Mutating a minibinder against an AbiEii/AbiGii toxin family protein

The target, a nucleotidyl transferase of the AbiEii/AbiGii toxin family from Euryarchaeota: MADPEILRYLSIKTGLGLKFLSKDEKISIALEQLRELFPEVILKGGTALNRVYLIKSGVGRFSEDIDLDFVSDKDLNEKISAINERVGEIKYFDVEGPHIVHMTLRFDCFYMNEFGDRDRIRLEFYLTRTEFMKLEDVLVKSPFVETHPAIFKVYSMEDLMARKFIALYRRMEGKDIYDLFYCLEMDFDKNVMRKALNLMLDF

The starting binder, 71 residues long: MKKVKELFKLLLSFRVDDEDEETLDEFFDILKEIIRFKAKEFEHGEPPDDEDYKEVIKKAKELYEKIKEKQ

The predicted pose of the binder on its target:
């Protein structure tokens, strides 16, 4: 973990508030453990997009949630039991949950930050099958705080772009606009992206 | 607001299985324009300029007919 003096320096350098830098580091610590505890998960969402793809162009933003697809042929109750068991092994956090919403298991991973405040990371496991074009085994690292990177199975940039595009249609959020604006300027496979959109419209 | 959502809906209706590079370029150029409209809507709360919207919707409709003719 970075000490508070390093975080203060990084806050000045990046313009990101101290609380967000602390959380960004804690997300990296959580991801290291999740990689070991859950070999069958696929990382997705804004954290995957920003820590794997947008970071390459220097435009990775702070993303505060960890979203995982739990890939298993087990029935629902067995999936829930397995996830609960392994989440219980996460170190450095006081983990509360699950809260079950529409085939999603939500955990709140609490910690005391370097400034004496209690904060938390939201961790979600999605239990429904997700259609996709391509998976990657890639390094996932913070755009802000130097930590040990973890190799995760993640959806391709094109798959993540397609999901963001549909999310933007359903809601208006600045982070979705940011992500798609920069992704569309990067080098991506247009045929894969278009096919990924088709897959997600079929569901 | 409503205009941009209708343009999204039109573009999402495209079922393009095999397309040449030019057709895919056109598709993603329209997506970029949609993102630009959404950014203005988010920042200012206002719909896109009527002339800008008419140009993009025309391109989207022409692309739709081009794709449909190949099927």
């Amino acid at each position: 973990m970075a000490d508070p003096e390093i975080l203060r320096y990084l806050s000045i350098k990046t313009g990101l508030g101290l609380k967000f830098l602390s959380k960004d580091e804690k997300i990296s610590i959580a991801l290291e453990q999740l990689r070991e505890l859950f070999p069958e998960v696929i990382l997705k969402g804004g954290t995957a997009l920003n820590r794997v793809y947008l970071i390459k162009s220097g435009v990775g933003r702070f993303s505060e949630d960890i979203d995982l697809d739990f890939v298993s042929d087990k029935d629902l109750n067995e999936k829930i039991s397995a996830i609960n068991e392994r989440v219980g092994e996460i170190k450095y956090f006081d983990v509360e949950g699950p809260h079950i919403v529409h085939m999603t298991l939500r955990f709140d991973c609490f910690y005391m930050n370097e400034f004496g405040d209690r904060d938390r990371i939201r961790l979600e496991f999605y239990l429904t099958r997700t259609e996709f074009m391509k998976l990657e085994d890639v390094l996932v690292k913070s755009p802000f705080v130097e930590t040990h990177p973890a190799i995760f199975k993640v959806y391709s940039m094109e798959d993540l772009m397609a999901r963001k595009f549909i999310a933007l249609y359903r809601r208006m959020e600045g982070k979705d606009i940011y992500d798609l604006f920069y992704c569309l300027e990067m080098d991506f496979d247009k045929n894969v992206m278009r096919k990924a959109l088709n897959l997600m419209l079929d569901f | 607001m409503k205009k941009v959502k209708e343009l999204f809906k039109l573009l999402l209706s495209f079922r393009v299985d095999d397309e040449d590079e030019e057709t895919l370029d056109e598709f993603f150029d329209i997506l970029k324009e949609i993102i630009r409209f959404k950014a203005k809507e988010f920042e200012h709360g206002e719909p896109p300029d009527d002339e800008d919207y008419k140009e993009v919707i025309k391109k989207a409709k022409e692309l739709y007919e081009k794709i449909k003719e190949k099927q």

The site is a mostly helical stretch of the target from F165 to F203, so residues numbered in that range are the target's and all others are the binder's. From the binder's first helix, F8 and L12 lie against target F165 and Y169. The loop that follows brings R15 to target D202 and V16 to R194 and N198. Along the second helix, F28 meets target F188, K190 and M193, I35 meets L180 and F181, and F42 reaches M172, G174 and I177.

All structures and changes in binding described here are computed predictions, not measurements. Each mutant is compared with its parent, the best design so far.

1. What does L24F do in the binder's second helix? It is predicted to be neutral. Leucine touches target K190, N191 and R194, whereas phenylalanine touches R194 and L197. Nearby, binder F27 and F28 lose contact with R194 and K190, respectively. The larger ring seems to trade one set of contacts for another, and the parent stays.

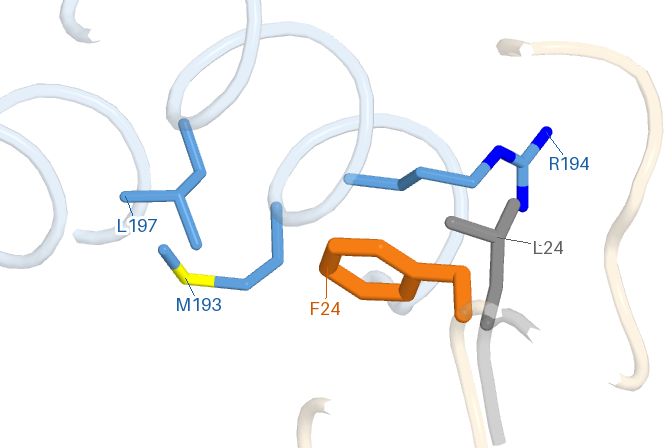
L24F near target M193, R194 and L197, with the old binder laid onto the new pose, the old side chain gray, the new one orange and target residues blue. The close-ups each come from a single predicted structure, whose polar contacts are dashed; the text follows the consensus of the predictions, so the two can differ.

2. How does F28R+I35L, in the same helix, fare? The pair is predicted to be severely damaging and is dropped. The mutant cannot be placed reliably on the target, so its contacts are unknown. In the parent, F28 and I35 both cover largely hydrophobic surface. Burying a charge beside target F188 and M193 is a plausible cause, but the changed shape at position 35 may also contribute.

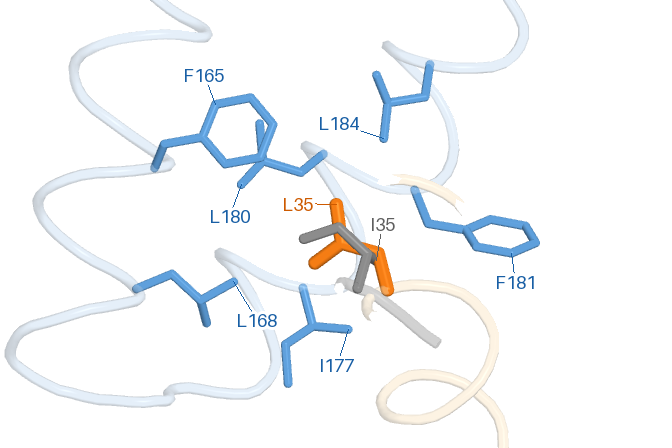
I35L among target F165, L168, I177, L180, F181 and L184.

3. What follows from F14V in the binder's loop? Predicted affinity is about unchanged. Phenylalanine only grazes target N198, and valine makes no lasting contact, which suggests that the ring adds little to the interface. The parent keeps F14.

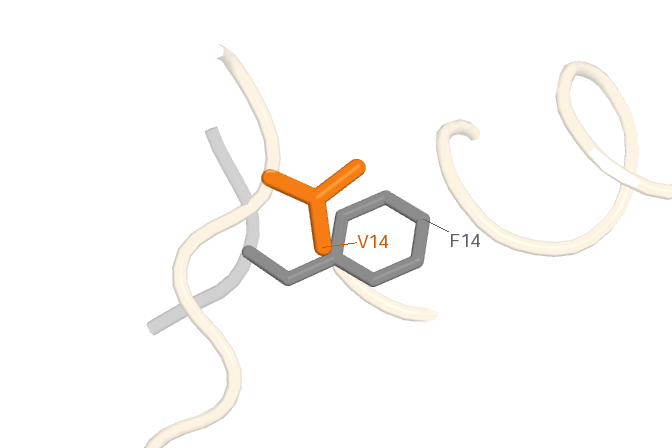
F14V, with no target residue near enough to be drawn.

4. What is the effect of K32S in the second helix? It is predicted to be tolerated, with no advantage. Lysine rests against target L184, which the short serine scarcely reaches. Elsewhere, binder F8 gains target M172, while V16 loses its backbone hydrogen bond to N198. The lysine's contact appears dispensable, but the mutation is not carried forward.

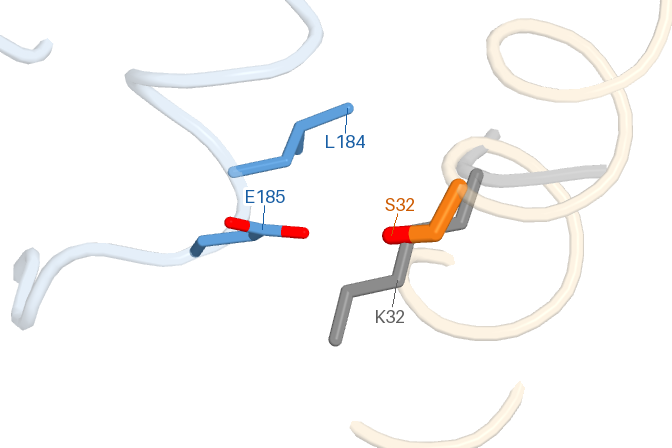
K32S beside target L184 and E185.

5. How does L12Q, in the first helix, compare with the parent? Predicted affinity falls. Glutamine still reaches target Y169 and L201 but loses F165, and binder K5 and F27 also give up contacts. A polar amide is probably a poor partner for this aromatic and aliphatic patch, so L12 stays.

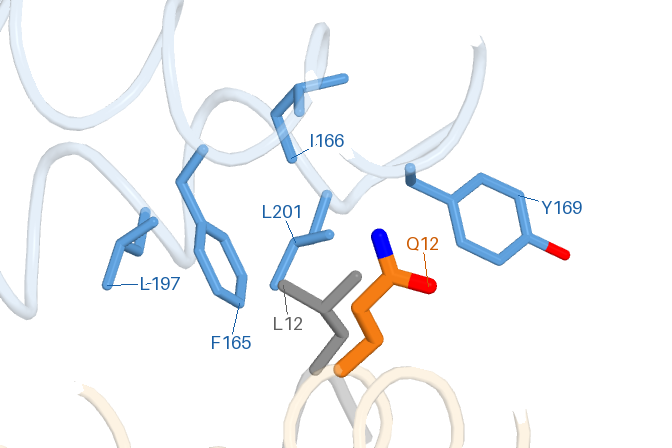
L12Q with target F165, I166, Y169, L197 and L201.

6. What happens with F28W? The mutant is far inferior by the score and is discarded. No dependable bound arrangement emerges to compare with phenylalanine's contacts at target F188, K190 and M193. Tryptophan is also aromatic, so the likely difficulty is its size or shape. A snug hydrophobic site would account for both this result and that of the mutant carrying F28R.

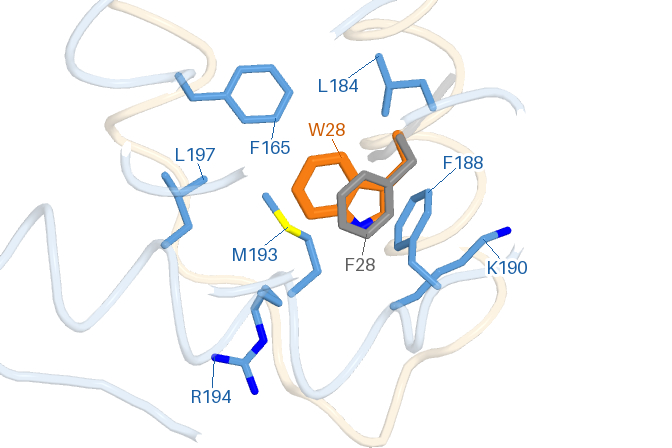
F28W amid target F165, L184, F188, K190, M193, R194 and L197.

7. What comes of V16I+A39K, in the loop and second helix? The pair is predicted to be beneficial, and this mutant becomes the parent. Isoleucine stays against target R194, and its backbone hydrogen bond moves from N198 to R194. Where alanine only brushed target I177, lysine lies along I177 and F181, presumably using its long hydrocarbon stem. Binder R36 also gains contact with F181 and a salt bridge to E185. Either mutation, or both, could be responsible.

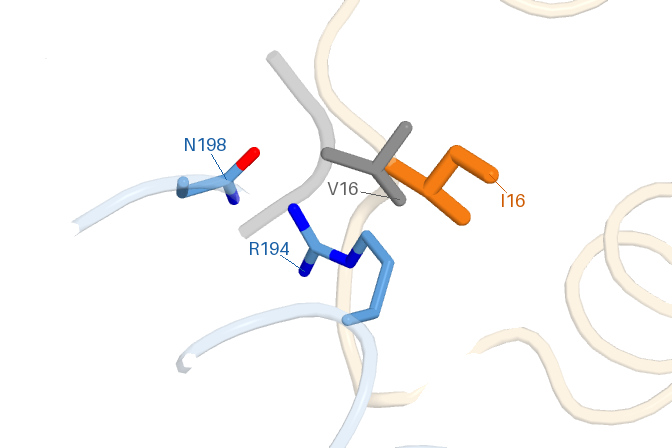
V16I next to target R194 and N198.

8. How does L24I affect this parent? Predicted affinity rises, and I24 is carried forward. Isoleucine keeps target K190 and R194 and lets go of N191. Binder D18 gains a salt bridge to R194 as F27 loses its contact there, and F42 gains target M172. Since phenylalanine was neutral in the earlier parent, the benefit may come from how the branched side chain lets its neighbours settle, more than from bulk.

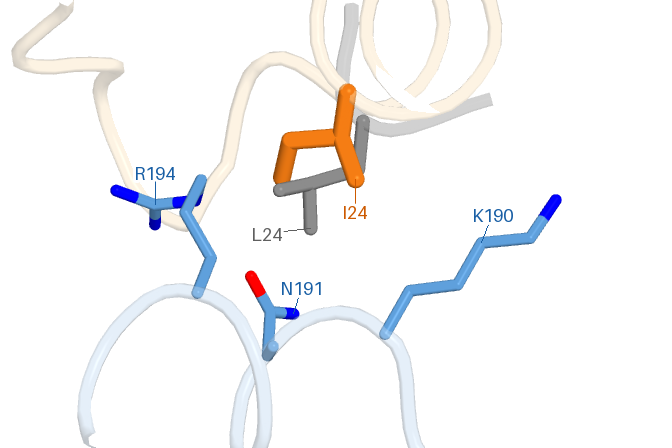
L24I alongside target K190, N191 and R194.

9. What does K9M+I16D do in the first helix and loop? It is predicted to be deleterious and is set aside. Methionine touches target Y169 just as lysine does. Aspartate retains the backbone hydrogen bond to R194 but not isoleucine's packing, and binder D18 loses its salt bridges to R194 and K195. New hydrogen bonds from D17 to target N198 and from E43 to Y178 apparently do not compensate. The contacts point toward I16D, though it is not tested alone.

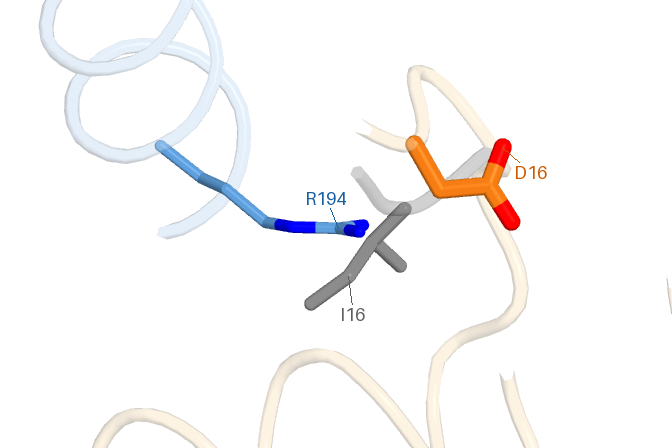
I16D by target R194, with the old binder laid onto the new pose.

10. What about S13V, at the end of the first helix? This mutant is inferior by the score, so S13 remains. Serine has no persistent target contact, and valine only skims F203. Meanwhile binder F8 loses target M172, L11 loses F165, and R15 loses its salt bridge to D202. The effect may be indirect, with a β-branched residue disturbing the turn from helix into loop.

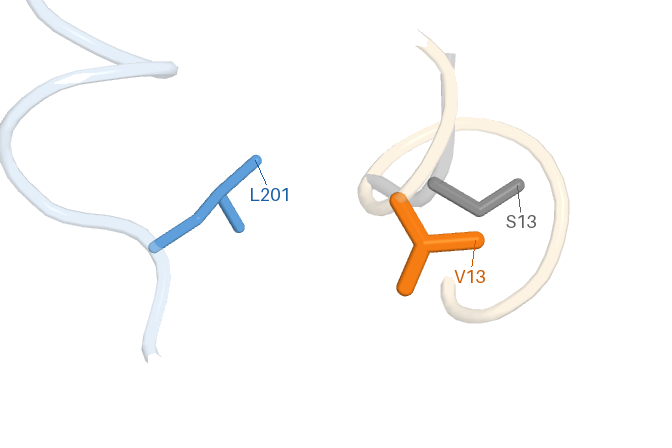
S13V near target L201.

11. How does K39Y fare in the second helix? The change is predicted to be neutral. In this parent lysine touches target F181, while tyrosine spreads over I177, Y178, F181 and Y182 and forms a hydrogen bond to Y182. The contacts do not explain why this broader coverage brings no gain. K39 is retained.

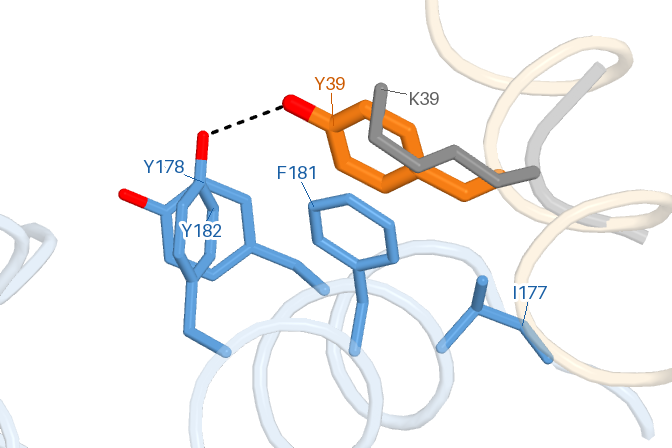
K39Y with target I177, Y178, F181 and Y182.

12. What is the result of R15P in the loop? Predicted affinity falls, and the parent stands. Arginine lies against target N198 and pairs with the charge of D202, whereas proline holds no stable contact. Binder D18 also loses its salt bridge to R194. Proline removes the charge and restricts the backbone, and either change could unsettle the loop.

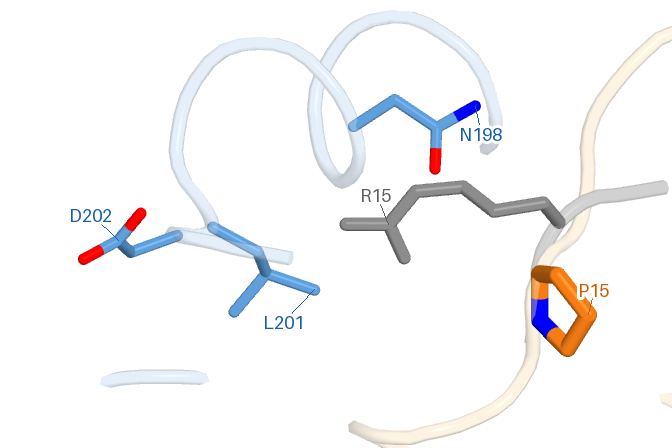
R15P near target N198, L201 and D202.

13. What happens with L11Y+R36Y, one mutation in each helix? The combination is predicted to be damaging and is not kept. Leucine at position 11 touches target F165, but tyrosine finds no steady partner. At position 36, tyrosine preserves the contact with F181 but cannot replace arginine's salt bridge to E185. Both losses are plausible causes, and this mutant cannot separate them.

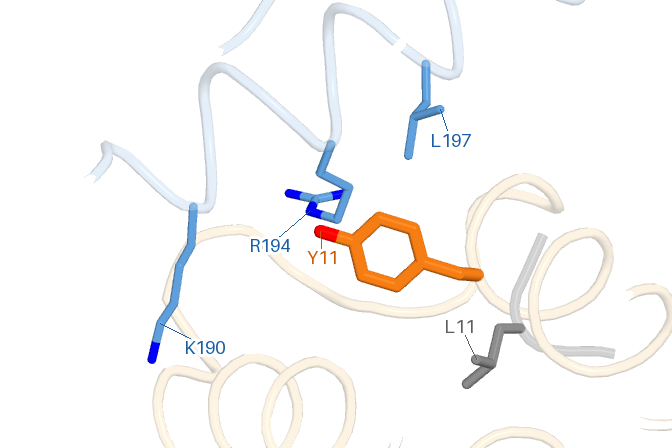
L11Y with target K190, R194 and L197, the old binder laid onto the new pose.

14. How does K38M, in the second helix, compare? It is predicted to be advantageous and joins the parent. Methionine keeps lysine's contacts with target M172 and I177 and adds L168. An uncharged, flexible chain probably suits these hydrophobic neighbours better than one ending in a charge. Other contacts shift too: binder K5 moves from target Y169 to M172, and D18 gains a hydrogen bond to N198.

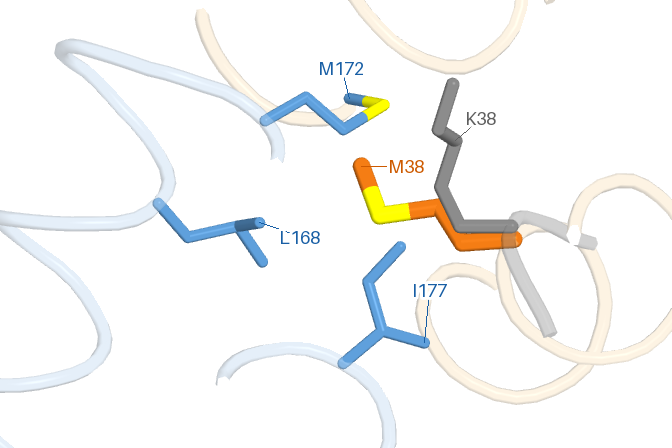
K38M beside target L168, M172 and I177.

15. What does F8Y+L12Y do in the first helix? The mutant is superior by the score, and both mutations are kept. Y8 preserves the ring contacts with target F165, L168 and Y169 and adds a hydrogen bond to the backbone of F165. L12 touches Y169 and L197 in this parent, whereas Y12 covers F165, I166, Y169 and L201. Unlike glutamine, tyrosine offers a broad nonpolar face along with its polar group, which may explain the contrast with L12Q. Neither tyrosine can be credited alone.

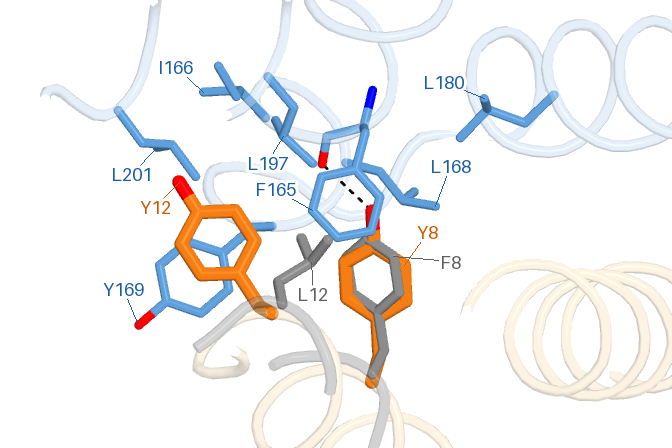
F8Y+L12Y among target F165, I166, L168, Y169, L180, L197 and L201.

The best design overall carries F8Y+L12Y+V16I+L24I+K38M+A39K. It is far superior to the starting binder by the score, and its interface is predicted with confidence.

Its sequence: MKKVKELYKLLYSFRIDDEDEETIDEFFDILKEIIRFMKKEFEHGEPPDDEDYKEVIKKAKELYEKIKEKQ

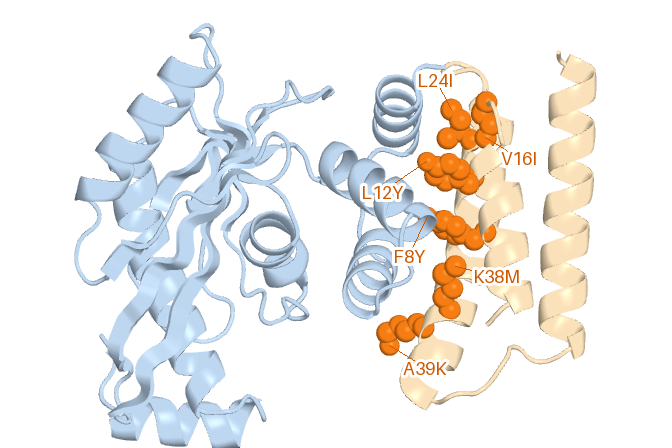
The whole final complex, with the target pale blue, the binder pale orange and the side chains that differ from the start as orange spheres.

Against this target, the predictions favor hydrophobic side chains of fitting shape along both binder helices. On the first, they favor tyrosines at 8 and 12, taken together, over target F165 and Y169. On the second, they favor isoleucine at 24 beside K190 and R194, phenylalanine at 28 against F188 and M193, and methionine at 38 among L168, M172 and I177. Binder L31, I35 and F42 complete that face, though none is tested alone. Isoleucine at 16 and lysine at 39 are favored as a pair, and tyrosine serves about equally at 39. In the loop, the favored design keeps R15 and makes hydrogen bonds to target R194 and N198.

The predictions weigh most heavily against tryptophan at 28 and against F28R+I35L. They also disfavor glutamine at 12, valine at 13, proline at 15, and the pairs K9M+I16D and L11Y+R36Y. A larger side chain or a wider spread of contacts does not by itself raise predicted affinity.